Designing a minibinder against a DUF1599 domain-containing protein

The surface covered by this binder was a helical face of a DUF1599 domain-containing protein, where an isoleucine and a methionine lay among acidic and basic side chains. All the structures and outcomes here came from computer prediction, and none was measured at the bench.

The target had this sequence: MNEKVLRHKEICDGLNELYARKNHDYGDSFHTTFVEEGLAMARIRLGDKFSRFKTLSRLSCNDRDQQQVTDESIRDTLLDLANYAIMTVLEMDAPDESHATMYAYDKPFYTVGEDK

The starting design was an 86-residue minibinder: MSKKELLELGLEGRKDKEKGERFIEIAQESDFSDEFLDYVYAMKRNAPPTEENKELLREMIELANDYGFPYNAELVRSVLAEFEAQ

In silico complex, binder last:
């Protein structure tokens, strides 16, 4: 197997570990919001991660230690971006339940609008 | 640190250098743009359109712009417009 192919697989395995950890800590809020908002939510997450990458990639440092911190931040941002792209594909590939989410149901009845 | 506490630190960090530096450190280690987005959708879903909440949304637009979250800023403007319509 090509060395770069092995390294790519190692990165992908790390992305899966990161996803599993986030899903455990936060629940499946990405799925819940995707059902309600669809690709618009995914666009916002991807867009702001890319904006962060653009900002970090324009920084220039004379200090090698500071450049190391910036490079690590770029790496983390790119990995987050990659995971959100994969998570979006997971939602797009969702099984037959996607048919059920297309029809209109009665709005939720809950409201807390009393008060004063 | 809760999502609310992190948001508050970001808002205060617009005017306080030490808090702004602390906020940036935390945001680099966490998914702040994601936590911000989760908070915006929670407000869209559950928050009443009070004047207090409208003002919070205006401050959140400024925060998103200050820290380079243009897509979140767009979303917050949309939510604010919905609140102002009611």

Its third helix lay across the site, with Asp34, Leu37, Asp38, Tyr41 and Arg45 facing the target. Asp31 reached over from a nearby loop, while Pro70, Tyr71, Asn72 and Leu75 made contact from the fifth helix. Each mutant was built on the best design so far, the current lead, and compared with it.

The first mutant had tyrosine in place of Leu37 and tyrosine in place of the loop residue Phe69, and predicted binding was improved. Tyr37 kept the leucine's packing against target Ile44 and Arg45 and extended it to Thr33 and Met41. Tyr69 rested on target Asp48, which the phenylalanine had only grazed. Either gain could have mattered, and both substitutions were carried forward.

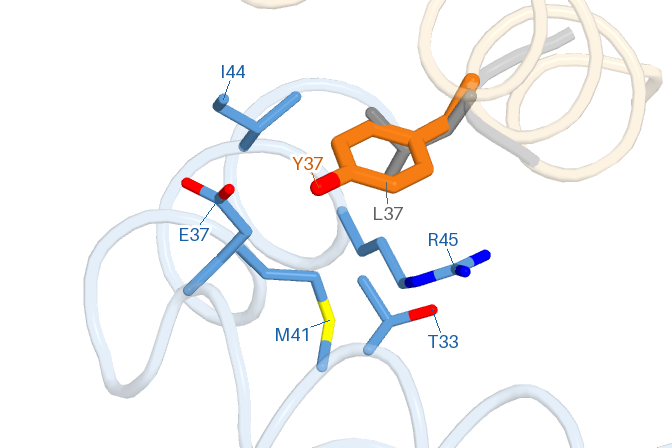
Tyrosine (new, orange) in place of Leu37 (old, gray), with target Thr33, Met41, Ile44 and Arg45 in blue. Dashes in these pictures mark polar contacts in a single prediction; the text follows the consensus of the predictions, so the two can differ.

With serine in place of Tyr37 and serine in place of Asn72, the design ranked far lower. Ser72 preserved the hydrogen bonds to target Asp48, but Ser37 hardly reached target Ile44 and Arg45, and the binder shifted. The lost packing seemed the likelier cause.

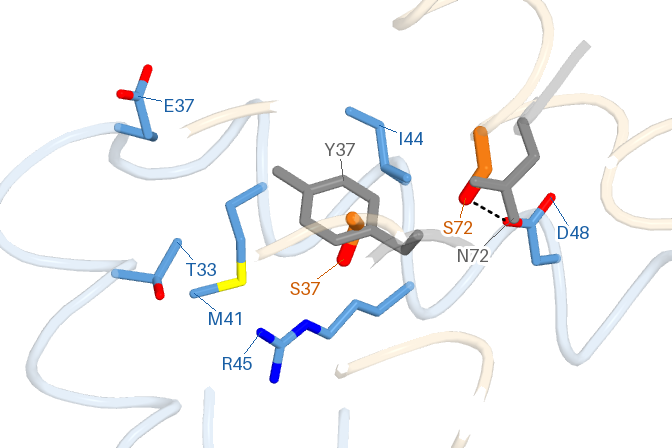
Serines in place of Tyr37 and Asn72, with target Met41, Ile44, Arg45 and Asp48.

Serine in place of Asp31, together with arginine in place of Tyr39, sharply reduced predicted binding. Position 39, in the third helix, made no lasting contact in either form. Asp31 had formed a salt bridge with target Lys49 and leaned on Arg52, and the small, neutral serine did neither. New contacts from the binder's Ser30 did not compensate.

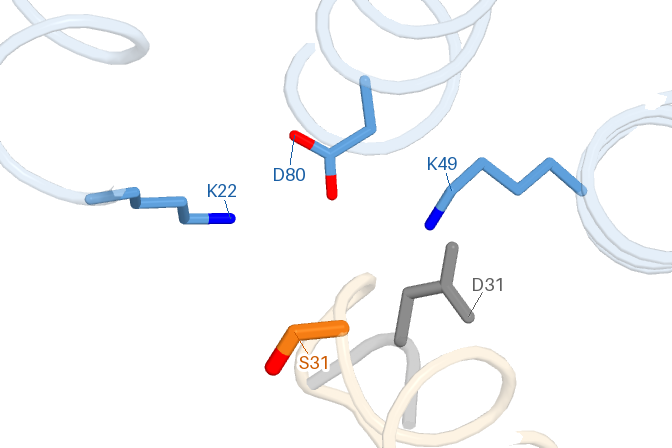
Serine in place of Asp31 near target Lys22, Lys49 and Asp80, with the old binder overlaid on the new pose.

Alanine in place of Asp31, on its own, was predicted to be harmful. The bridge to target Lys49 again disappeared, and the binder moved. This suggested that the carboxylate was worth having even near the like charge of target Asp80.

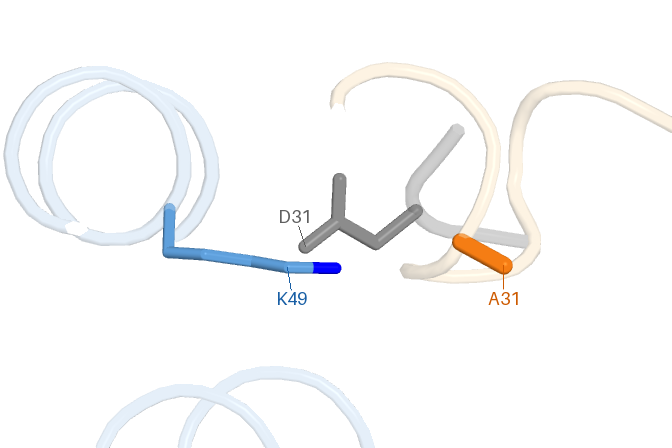
Alanine in place of Asp31 near target Lys49, with the old binder overlaid on the new pose.

Next came glutamine in place of Tyr37, and the modelled interface improved. Glutamine still packed against target Ile44 and Arg45, and added hydrogen bonds to the Ile44 backbone and to Arg45. As the binder resettled, its Lys44 paired with target Glu37, although its Asp34 lost a bridge to target Arg45. A long side chain with an amide tip may have suited this spot because it could both pack and hydrogen-bond. This mutant became the current lead.

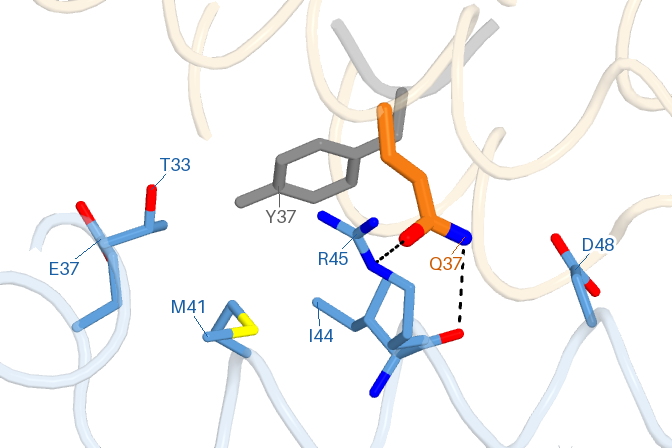
Glutamine in place of Tyr37, with target Thr33, Met41, Ile44 and Arg45.

Phenylalanine in place of Gln37 ranked lower. The ring covered the same target residues that tyrosine had, but could not make glutamine's hydrogen bonds, and the binder's Lys44 lost its salt bridge. Broader packing was apparently a poor trade for those polar contacts.

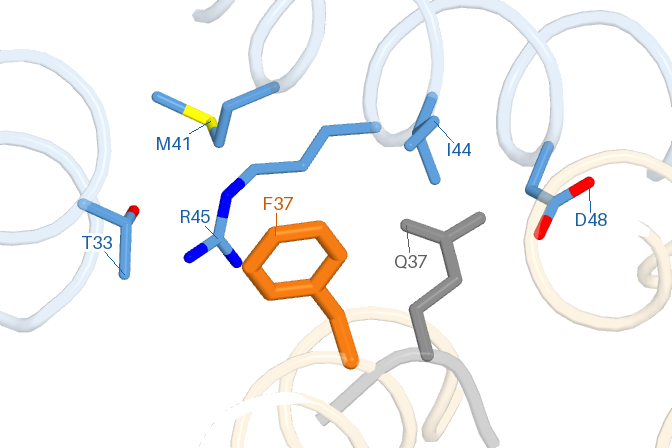
Phenylalanine in place of Gln37, with target Thr33, Met41, Ile44 and Arg45.

When the third helix received tyrosine in place of Ser33 and tyrosine in place of Asp34, the modelled interface deteriorated badly. Tyr33 made new contacts with target Arg45, Asp48, Lys49 and Tyr84. Tyr34, however, gave up the aspartate's salt bridge to target Lys49 and its hydrogen bond to Tyr84, and the binder's Asp31 also lost that lysine. The added bulk probably could not make up for the missing charge pairs.

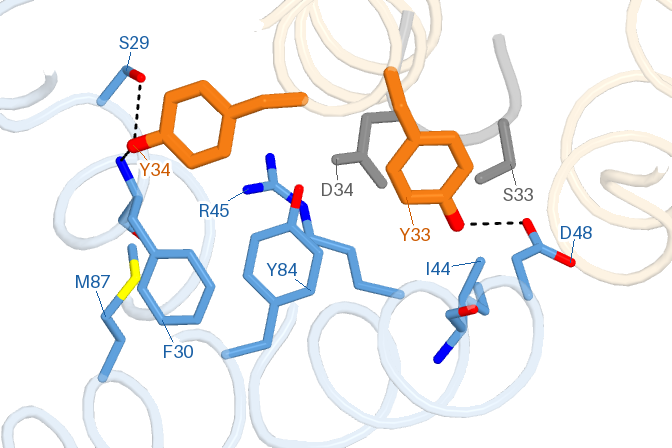
Tyrosines in place of Ser33 and Asp34, with target Ile44, Arg45, Asp48 and Tyr84.

Asparagine in place of Gln37 and lysine in place of the binder's Arg45 together reduced predicted binding. Asparagine, one carbon shorter, held on to target Arg45 but no longer reached Ile44. Lysine kept the salt bridge to target Glu36 but dropped the hydrogen bond to Thr33. Each conservative substitution thus did only part of the original job.

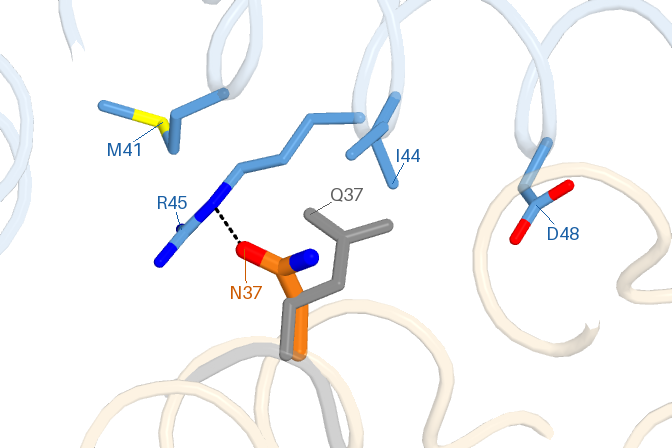
Asparagine in place of Gln37, with target Met41, Ile44, Arg45 and Asp48.

A mutant with lysine in place of Tyr71 and histidine in place of Asn72 ranked far lower. The tyrosine had lain across target Ile44, Gly47 and Asp48, and both original residues had made backbone hydrogen bonds to Asp48. The mutant could not be placed reliably on the target, so there were no new contacts to interpret. Losing a flat ring over the glycine was one plausible cause.

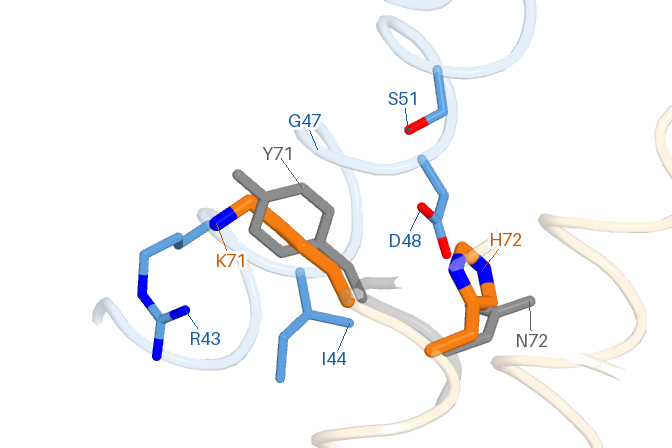
Lysine in place of Tyr71 and histidine in place of Asn72, laid onto the earlier pose beside target Ile44, Gly47 and Asp48.

Glutamate in place of Gln28, in the second helix, was predicted to be harmful. The glutamine had merely brushed target Arg52, and the glutamate found no stable partner, so local contacts explained little. The binder did shift, breaking the bridge from its Asp34 to target Lys49.

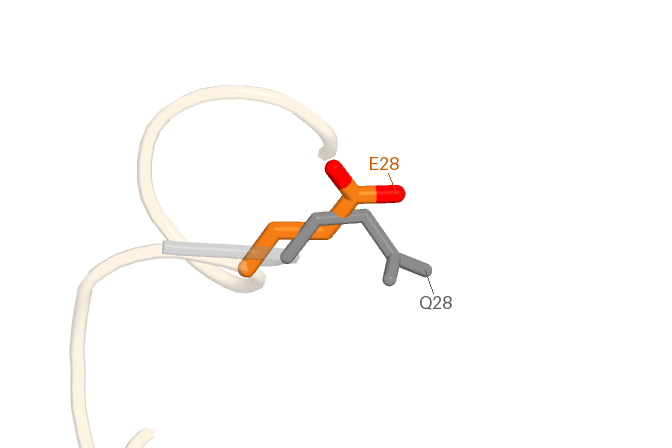
Glutamate in place of Gln28, with the old binder overlaid on the new pose and no target residue close enough to draw.

With threonine in place of the loop residue Ser30 and phenylalanine in place of Asn72, the modelled interface deteriorated. Position 30 still only skimmed target Arg52, and position 72 kept its backbone hydrogen bond to target Asp48. The contacts did not account for the decline.

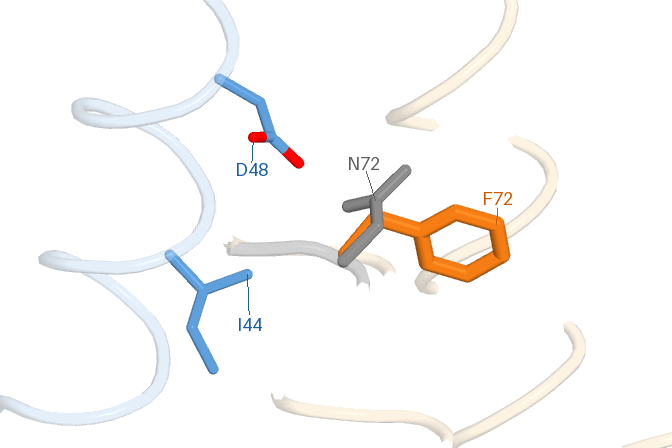
Phenylalanine in place of Asn72, with target Ile44 and Asp48.

Proline in place of Asp38 greatly reduced predicted binding. The salt bridge to target Arg45 vanished, and in the altered pose the proline lay against target Tyr105. Proline also lacks the backbone hydrogen that a helix uses for bonding, so it may have strained the third helix.

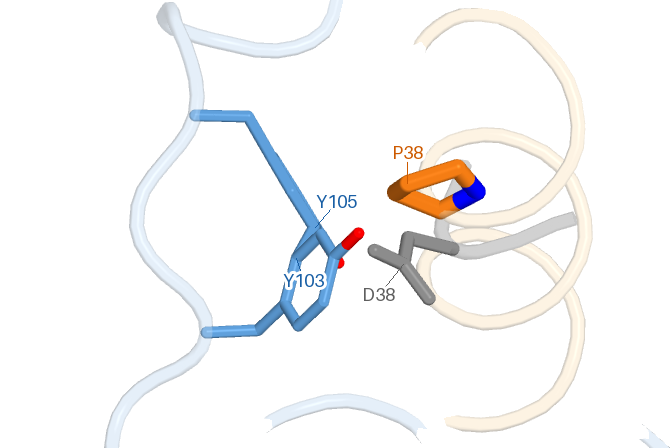
Proline in place of Asp38 near target Tyr103 and Tyr105, with the old binder overlaid on the new pose.

Arginine in place of Glu29, combined with glutamate in place of Ser33, ranked higher. Position 29, in the second helix, stayed at the fringe of the interface. Where Ser33 had scarcely met the target, Glu33 packed against its Asp48, Lys49 and Arg52 and formed salt bridges with both basic residues. The binder's Asp34 also regained its bridge to target Arg45. Glutamate looked the likelier contributor, though it was not tested alone, and both substitutions entered the current lead.

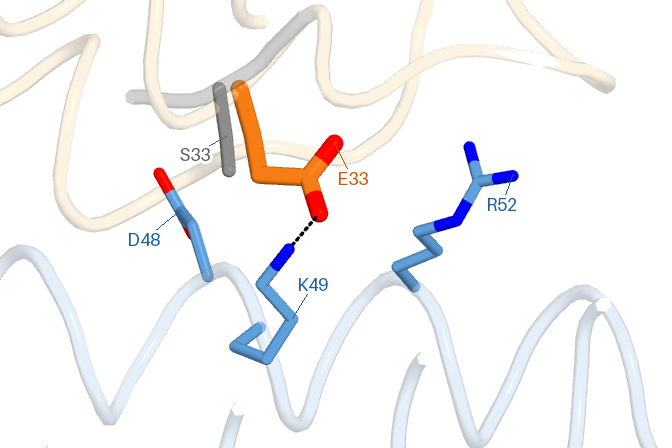
Glutamate in place of Ser33 near target Asp48, Lys49 and Arg52, with the old binder overlaid on the new pose.

Leucine in place of Glu33 and glutamate in place of Asp38 were jointly predicted to be very harmful. Leucine still touched target Asp48 and Lys49 but could form no salt bridges. Glu38, despite keeping its charge, lost hold of target Arg45, a hint that side-chain length mattered there too.

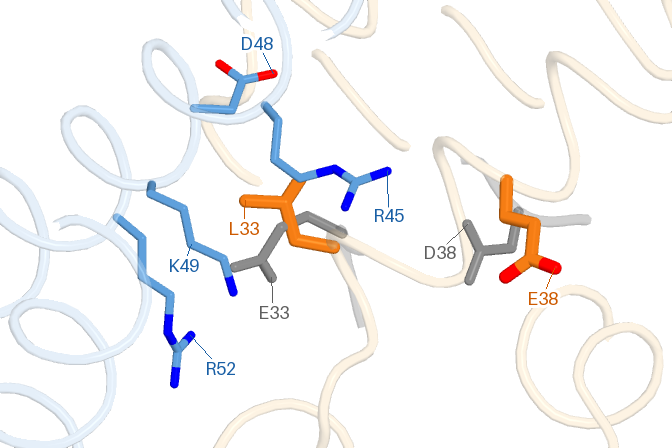
Leucine in place of Glu33 and glutamate in place of Asp38, with target Arg45, Asp48, Lys49 and Arg52.

With isoleucine in place of Gln28 and arginine in place of Glu33, predicted binding fell steeply. Arg33 set a positive charge beside target Lys49, probably turning attraction into repulsion. The binder moved, and its residues 27, 28 and 30 all lost their backbone hydrogen bonds to target Arg52.

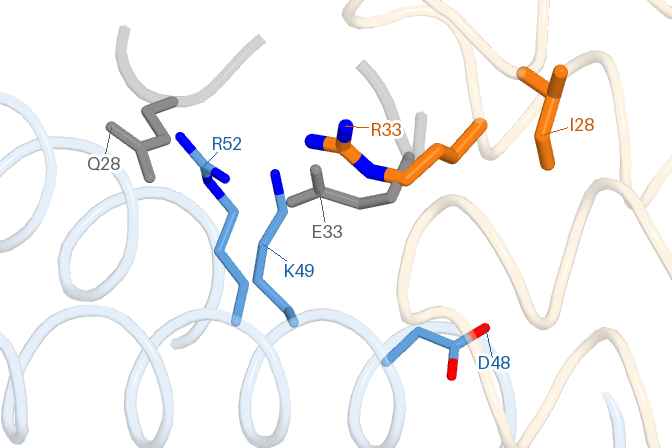
Isoleucine in place of Gln28 and arginine in place of Glu33, with target Asp48, Lys49 and Arg52.

Threonine in place of Ser30, paired with glutamate in place of Tyr71, ranked lower. Thr30 kept the backbone hydrogen bond to target Arg52. Glu71 retained the tyrosine's partners and even added a salt bridge to target Arg43, so the contacts offered no clear explanation. Perhaps a charged group covered target Ile44 and Gly47 less well than a ring.

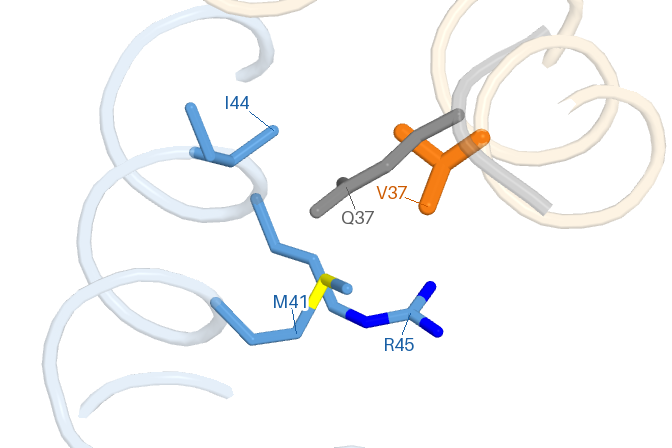
Valine in place of Gln37, with target Met41, Ile44 and Arg45.



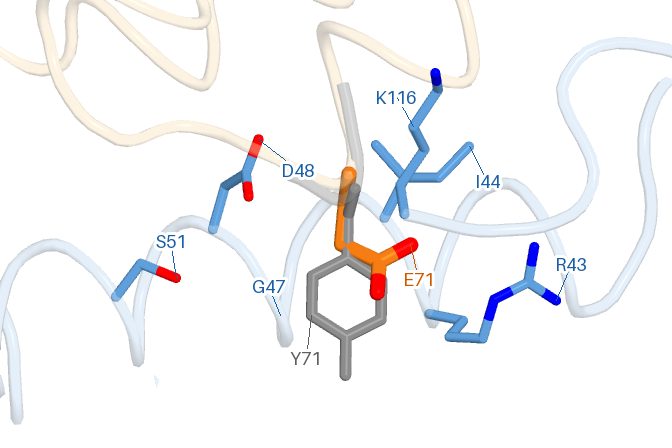
Glutamate in place of Tyr71, with target Arg43, Ile44, Gly47 and Asp48.

Just before that pair, the same lead had received valine in place of Gln37 and asparagine in place of its Arg45, and the modelled interface deteriorated severely. The short valine made only glancing contact with target Met41, Ile44 and Arg45, while Asn45 lost both target Thr33 and Glu36. Either loss of reach could have been responsible.

The best design overall was the one that gained Arg29 and Glu33 on top of Gln37 and Tyr69. It ranked far above the start, with a confidently predicted interface: MSKKELLELGLEGRKDKEKGERFIEIAQRSDFEDEFQDYVYAMKRNAPPTEENKELLREMIELANDYGYPYNAELVRSVLAEFEAQ

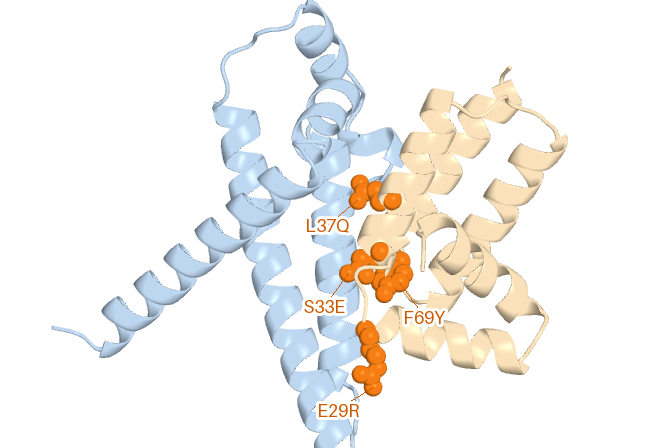
The final complex, with the target pale blue, the binder pale orange and the side chains changed from the start as orange spheres.

So what did this target want from a binder? The predictions favored acidic side chains facing its Arg45, Lys49 and Arg52, namely aspartates at binder positions 31, 34 and 38 and glutamate at 33. Further along the helix, the binder's Lys44 and Arg45 answered target Glu37 and Glu36. Between these charged regions, glutamine did best at position 37, apparently by combining reach, packing and hydrogen bonds, with Tyr41 packing alongside. In the fifth helix, the predictions favored keeping Tyr71 over target Ile44 and Gly47, and Asn72 beside target Asp48.

They went against removing the acids, shortening residue 37, putting proline at 38, or placing a charge at 71 or a positive one at 33, although several of those lessons rested on paired substitutions. Extra contacts alone did not ensure better predicted binding, especially when they came at the cost of existing salt bridges and hydrogen bonds.